The target here is ribonuclease YqcG from Bacillota, an enzyme that cuts RNA; the chain shown may be only one domain of it. The binder is a nanobody, a single antibody domain that reaches its target through three loops, CDR1, CDR2 and CDR3. Every structure and every outcome below is computed, not measured in a laboratory. Residues are numbered sequentially along each chain shown, not by an antibody scheme.

Target sequence: MFKGTEGVSKPKPYSKNRPSYRKGQVDEVWENAKDTLTGKVYDPTGKEITWDKTKPRNGQWDMGHIPGEKYSEIHELYMDGTITKKEFLEWYKNSKNYRPELPSTNRGHKYE

Starting nanobody: EVQLVESGGGLVQPGGSLRLSCVGSGRSIFLLPQGWYRQAPGQEPEFLARIRFLGETSYADSVKGRFTISRDLAKSTVYLQMDYLKPEDTAVYYCNAQRGRRSEQAWGQGTQVTVSS

In silico complex, binder last:
Amino acid sequence: MFKGTEGVSKPKPYSKNRPSYRKGQVDEVWENAKDTLTGKVYDPTGKEITWDKTKPRNGQWDMGHIPGEKYSEIHELYMDGTITKKEFLEWYKNSKNYRPELPSTNRGHKYE
Amino acid sequence: EVQLVESGGGLVQPGGSLRLSCVGSGRSIFLLPQGWYRQAPGQEPEFLARIRFLGETSYADSVKGRFTISRDLAKSTVYLQMDYLKPEDTAVYYCNAQRGRRSEQAWGQGTQVTVSS
Repeated sequence: MFKGTEGVSKPKPYSKNRPSYRKGQVDEVWENAKDTLTGKVYDPTGKEITWDKTKPRNGQWDMGHIPGEKYSEIHELYMDGTITKKEFLEWYKNSKNYRPELPSTNRGHKYE
Repeated sequence: EVQLVESGGGLVQPGGSLRLSCVGSGRSIFLLPQGWYRQAPGQEPEFLARIRFLGETSYADSVKGRFTISRDLAKSTVYLQMDYLKPEDTAVYYCNAQRGRRSEQAWGQGTQVTVSS
């Protein structure tokens, strides 16, 4: 049996299991996105998003990153030592780096 | 990818001040550590100052208290304010953005600073 464990690379931190959001972060992203005149939230394509807080958020709307700050790109900067773990986590846990998106809108970002 | 352009160099008398600018382009410029180095003829390059993603700054002992690094994120610009200039500050000044290891650094073209009476 040639099951040598010495050639198996370790999983990269946060590559498959992203950090937890900060307590209250999801609510902040939602509140920050409310239109000041209507009180409604719209995804980047202009479609209204509604949120039933009595049900799981999953399937209702996603924590979309602002353009040009994909998770994979920023995670790469952490992995190559450009930014520290603290800097990466501070970025991830900052509500201003997100906007609500419908799952259908966000789908292209996931498959890219 | 990352492109950096320095400006603001020139001739200044001892005791004078000068502000260098470094305009950056590229998608992740504000996420990268950015800094200033200088090189006088026949000498090794010298680190001067760095500003990191979250705004933390650091300085070489030789310039601490006289030089200040700052930035304007909206303009993708990093500044080096140089006060109380001395003849030994004469050098070509380079701005730099660092990605990962040192060999993956982006450098500007350099701007000459001459401190002379």

The modelled site on the target is a pair of helices and the loops beside them. It mixes greasy residues (Ile74, Leu77, Trp91) with many acidic ones (Glu69, Glu73, Asp80, Glu87, Glu90). In the starting design, all three binder loops take part. From CDR1, Arg27 rests on the target's Gly68, and Leu31 packs against Ile74 and Leu77. From CDR2, Arg52 forms a salt bridge with Glu87, while Phe53 covers Glu87 and Trp91 and Leu54 lies on Glu87 and Glu90. From CDR3, Arg99 packs on Leu77 and pairs with Asp80, and the backbone of Gly100 hydrogen-bonds to Thr82. Each trial below is made on the best design so far, called the working design, and a change is carried forward only if it improves on it.

Trial 1 makes the change Leu54Lys in CDR2. It is computed to be highly unfavorable, so the starting design remains the working design. Leu54 packs against the target's Glu87 and Glu90; the model cannot place Lys54 there with confidence. A positive charge beside two acids looks sensible on paper, so charge does not explain the result. Perhaps the longer, charged chain cannot replace leucine's compact greasy contact.

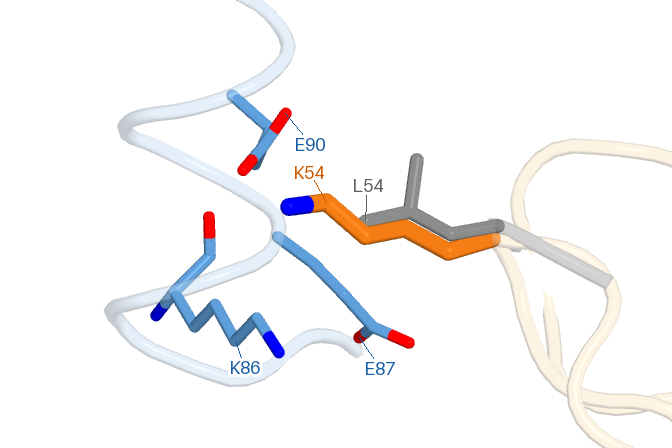
Leu54Lys laid onto the earlier design's pose, with the old side chain in gray, the new one in orange and the target's Lys86, Glu87 and Glu90 in blue. Throughout, dashed lines are the polar contacts of just the one model drawn; a bond that most other predictions lack is treated as absent in the text.

Trial 2 stays at the same position with Leu54Tyr. The variant is predicted to bind more weakly than the working design, which is kept. Leucine's packing on Glu87 and Glu90 is again replaced by a side chain with no reliable placement. Tyrosine is much larger than leucine, and its bulk may be what the site does not accommodate.

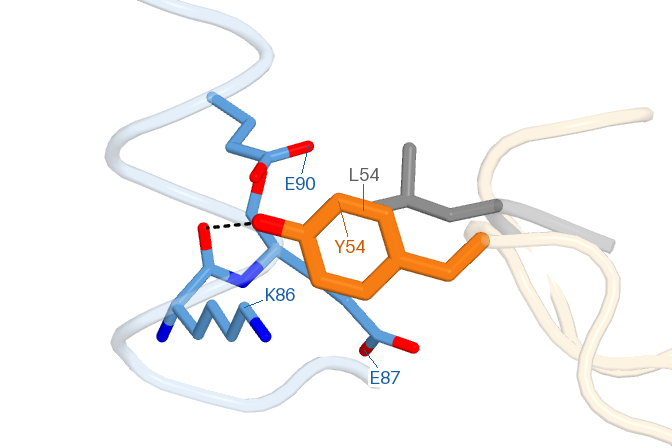
Leu54Tyr beside the target's Lys86, Glu87 and Glu90.

Trial 3 tests Leu54Phe, an aromatic ring without tyrosine's hydroxyl. This too is computed to be unfavorable, and the working design does not change. Phe54 has no trustworthy position in the model, whereas Leu54 sits on Glu87 and Glu90. Since the ring does poorly with or without the hydroxyl, size is a likelier culprit than polarity.

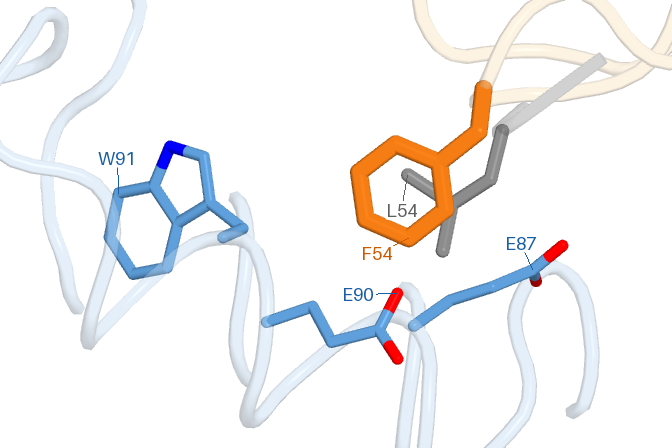
Leu54Phe beside the target's Glu87, Glu90 and Trp91.

Trial 4 moves to CDR1 with Leu32Met. Its predicted binding is about equal to that of the working design, and the change is not kept. Leu32 only grazes the target's Leu77 and Thr82, while Met32 packs more definitely on Thr82. Both side chains are greasy and similar in size, so a near tie is unsurprising.

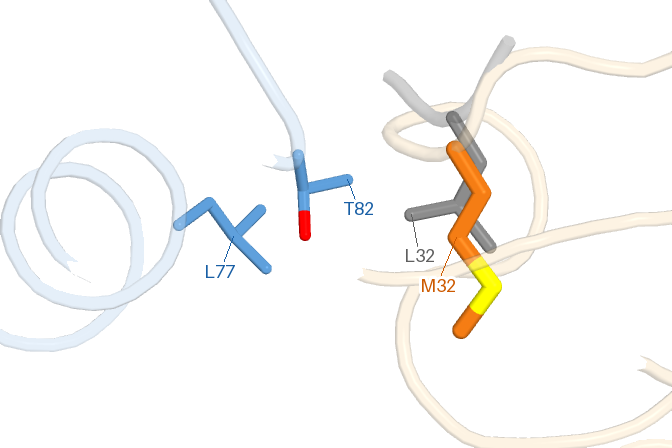
Leu32Met beside the target's Leu77 and Thr82.

Trial 5 makes the change Ser28Leu, also in CDR1. It is predicted to bind much more tightly, and it becomes the new working design. Ser28 has no lasting contact with the target; Leu28 packs on Glu69 and Ile74. Elsewhere, the binder's Arg27 now forms a salt bridge with Glu73, and Leu54 also touches Lys86. A greasy side chain in place of a small polar one probably helps by covering Ile74, though the contacts gained nearby may contribute.

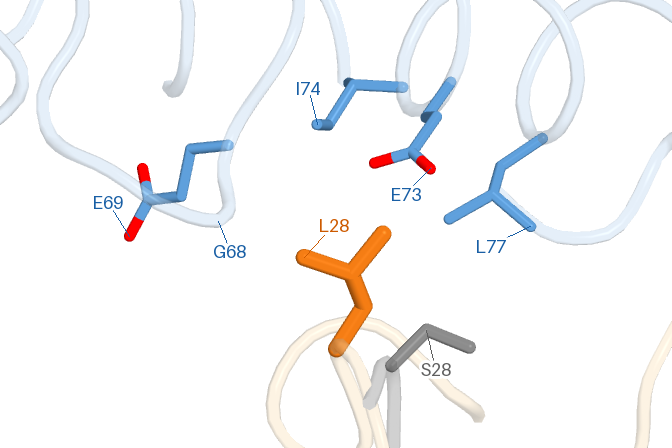
Ser28Leu beside the target's Gly68, Glu69, Glu73, Ile74 and Leu77.

Trial 6 adds Leu31Phe to the design carrying Leu28. The computed outcome is essentially level, so Leu31 stays for now. In the working design Leu31 packs on Ile74 and Leu77; Phe31 covers both and reaches Glu69 and Trp91 as well, and Leu32 settles on Thr82. In exchange, Leu28 gives up its packing on Glu69 and Ile74, and Leu54 leaves Lys86. The gains and losses may simply offset one another.

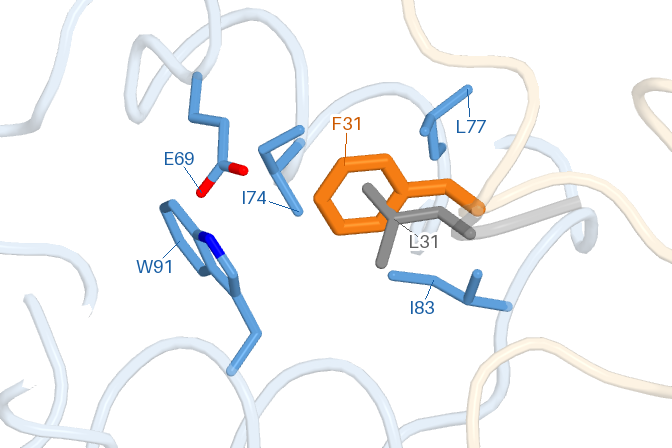
Leu31Phe beside the target's Glu69, Ile74, Leu77, Ile83 and Trp91.

Trial 7 makes the change Arg27Thr. It is predicted to bind about as well as the working design, and arginine is retained. Arg27 has a salt bridge with Glu73 and a side-chain hydrogen bond to the backbone of Gly68. Thr27 keeps neither, having no lasting contact of its own, although the binder's Arg101 now packs on Asp80. Losing a charge pair at so little predicted cost suggests that this one, perhaps exposed to water, contributes little.

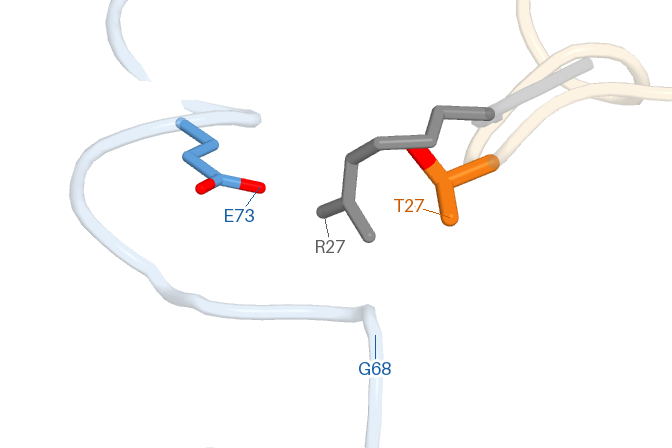
Arg27Thr beside the target's Gly68 and Glu73.

Trial 8 returns to Leu54Phe, this time with Leu28 present. It is computed to be far less favorable than the working design, which stands. Leu54 now packs on Lys86, Glu87 and Glu90, and once more phenylalanine finds no dependable place. The larger ring seems as poorly suited here as it is without Leu28.

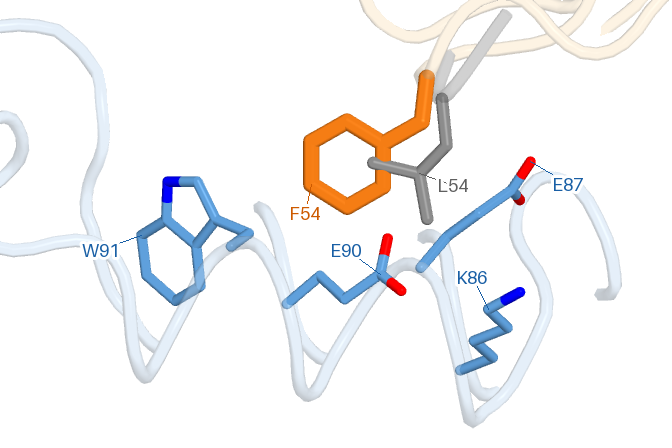
Leu54Phe, in the design carrying Leu28, beside the target's Lys86, Glu87, Glu90 and Trp91.

Trial 9 makes the change Pro33His, near the end of CDR1. The prediction is for much weaker binding, and the proline stays. Pro33 makes only slight contact with Thr82, and His33 cannot be positioned with confidence. So little contact does not account for so large a drop. Proline is rigid, and it may matter more for the shape of the loop than for what it touches.

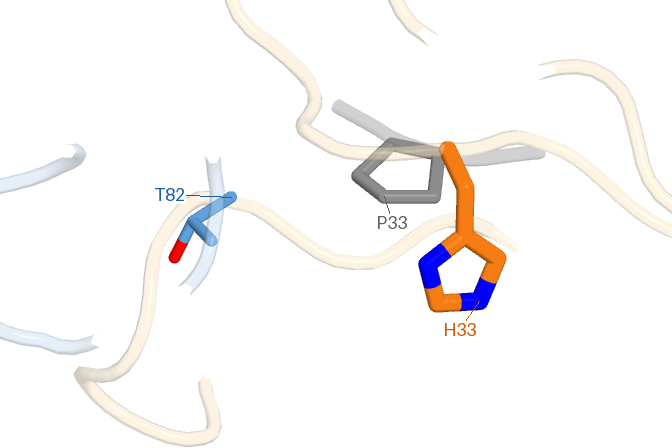
Pro33His laid onto the earlier design's pose, beside the target's Thr82.

Trial 10 swaps an aromatic ring for an acid in CDR2, Phe53Glu. This is computed to be strongly unfavorable, and the working design is unchanged. Phe53 packs on Glu87 and Trp91, while the model gives Glu53 no clear position. The likely reason is charge: a negative group replaces a greasy ring right beside the target's own Glu87.

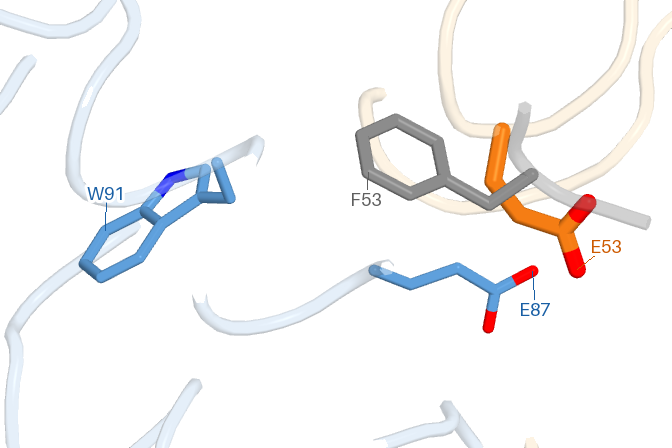
Phe53Glu beside the target's Glu87 and Trp91.

Trial 11 makes the change Phe30Arg in CDR1. The variant is predicted to bind more tightly, and the new working design carries Leu28 and Arg30. Phe30 packs on Glu69; Arg30 instead forms a salt bridge with that acid and a hydrogen bond with Asn97. Arg27 loses its hydrogen bond to the backbone of Gly68. A positive charge plausibly suits Glu69 better than a ring does.

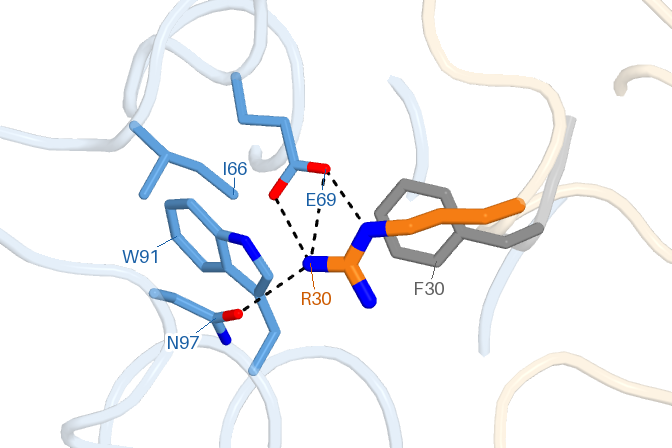
Phe30Arg beside the target's Ile66, Glu69, Trp91 and Asn97.

Trial 12 tests Phe53Tyr, which adds a hydroxyl to the ring. Predicted binding is practically unchanged, so phenylalanine is kept. Both residues pack on Glu87 and Trp91. With the ring preserved and no new contact from the hydroxyl, there is little to separate them.

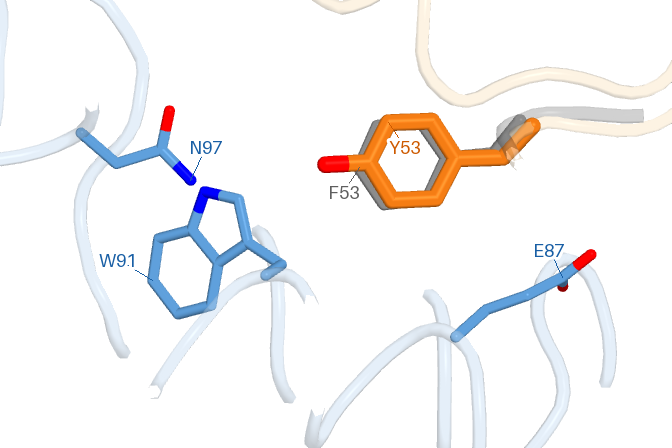
Phe53Tyr beside the target's Glu87, Trp91 and Asn97.

Trial 13 brings back Leu31Phe, now alongside Arg30. This time it is computed to be favorable, and Phe31 joins Leu28 and Arg30 in the working design. Leu31 already packs on Ile74, Leu77 and Trp91; Phe31 keeps all three and adds Glu69. The only listed loss is Leu28's contact with Glu69, a smaller price than in the earlier attempt. The broader ring probably covers this greasy patch more fully, and its benefit appears to depend on its neighbors.

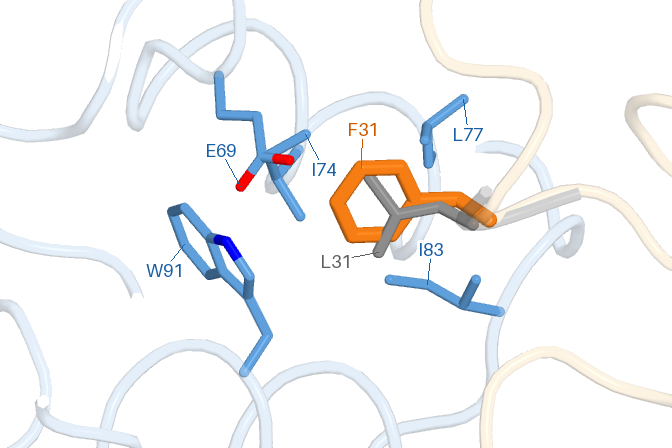
Leu31Phe, in the design carrying Leu28 and Arg30, beside the target's Glu69, Ile74, Leu77, Ile83 and Trp91.

Trial 14 makes the change Arg27His. The model sees no real difference in binding, and arginine remains. Arg27 forms a salt bridge with Glu73; His27 hydrogen-bonds to the same residue and packs on Gly68. One polar contact with Glu73 stands in for another, which fits a position that seems tolerant.

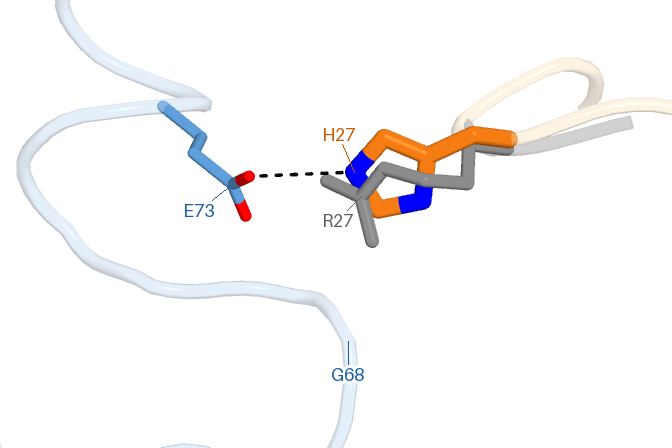
Arg27His beside the target's Gly68 and Glu73.

Trial 15 turns to CDR3 with Arg101Lys. The result is a near tie, and the working design keeps its arginine. Arg101 packs on Gly81, whereas Lys101 just grazes Asp80. The positive charge is preserved, and neither side chain is deeply engaged.

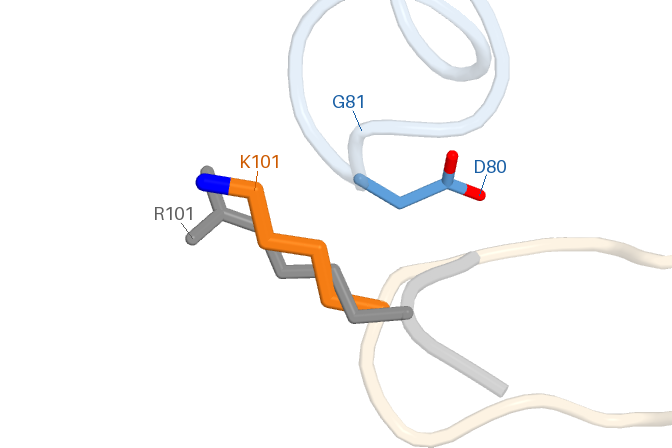
Arg101Lys beside the target's Asp80 and Gly81.

Trial 16 makes the change Leu28Pro. It is predicted to bind more weakly, and Leu28 is kept. Both leucine and proline are modelled packing on Leu77, so the listed contacts do not explain the loss. Proline's smaller, stiffer side chain may cover the surface less well.

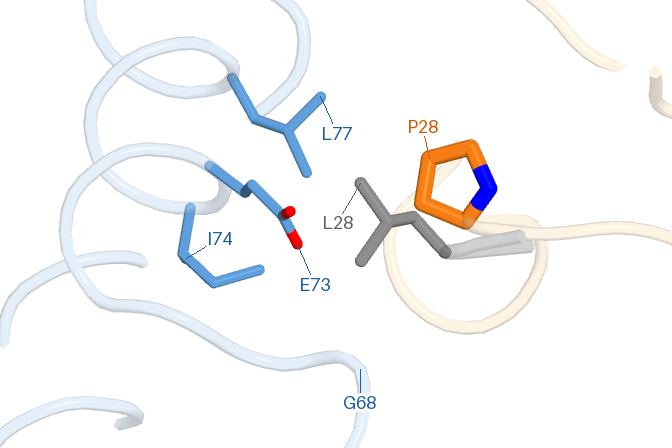
Leu28Pro beside the target's Gly68, Glu73, Ile74 and Leu77.

Trial 17 makes the change Arg30Tyr. This is computed to be unfavorable, and Arg30 stays. Arginine's salt bridge with Glu69 and hydrogen bond with Asn97 both disappear, and Tyr30 has no lasting contact to offer instead. Arg27 regains its hydrogen bond to the backbone of Gly68, which evidently does not make up the difference. Losing the positive charge opposite Glu69 is the simplest explanation.

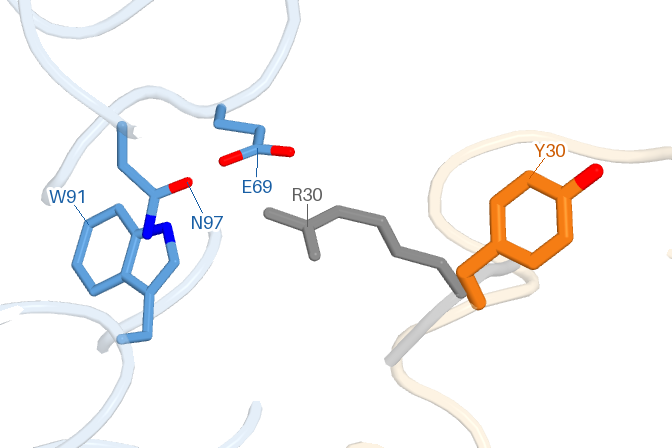
Arg30Tyr beside the target's Glu69, Trp91 and Asn97.

The best design overall is therefore the one reached in trial 13, which differs from the start by Ser28Leu, Phe30Arg and Leu31Phe. Together these changes are predicted to make binding much tighter than in the starting design, and the model is confident of the interface.

Final nanobody: EVQLVESGGGLVQPGGSLRLSCVGSGRLIRFLPQGWYRQAPGQEPEFLARIRFLGETSYADSVKGRFTISRDLAKSTVYLQMDYLKPEDTAVYYCNAQRGRRSEQAWGQGTQVTVSS

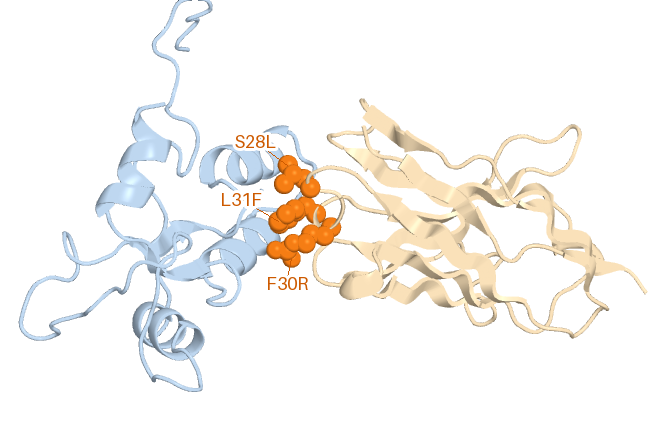
The whole final complex, with the target in pale blue, the binder in pale orange and the side chains at 28, 30 and 31 that differ from the start as orange spheres.

What does this target want from a binder? The predictions favor a CDR1 that is both greasy and positively charged. Position 28 does best with leucine, ahead of serine and proline. Position 30 favors arginine, which can pair with Glu69, over phenylalanine or tyrosine. Position 31 favors a broad ring over Ile74, Leu77 and Trp91, but only the trial with Arg30 in place shows a gain. In CDR2, position 53 needs an aromatic ring, with or without a hydroxyl, and an acid there is best avoided. Position 54 favors leucine: lysine, tyrosine and phenylalanine all do worse. Pro33 is best left alone as far as histidine shows, despite touching little.

Other positions look forgiving. Position 27 tolerates threonine or histidine, position 32 methionine and position 101 lysine, all with little predicted effect. Arg52, Arg99 and Gly100 hold modelled contacts with Glu87, Asp80 and Thr82 in both the first and final designs, but no trial changes them, so their importance is presumed, not tested. The broader lesson is that an acidic surface does not reward positive charge everywhere: it appears to help at position 30, yet fails at position 54, where a compact greasy side chain is favored.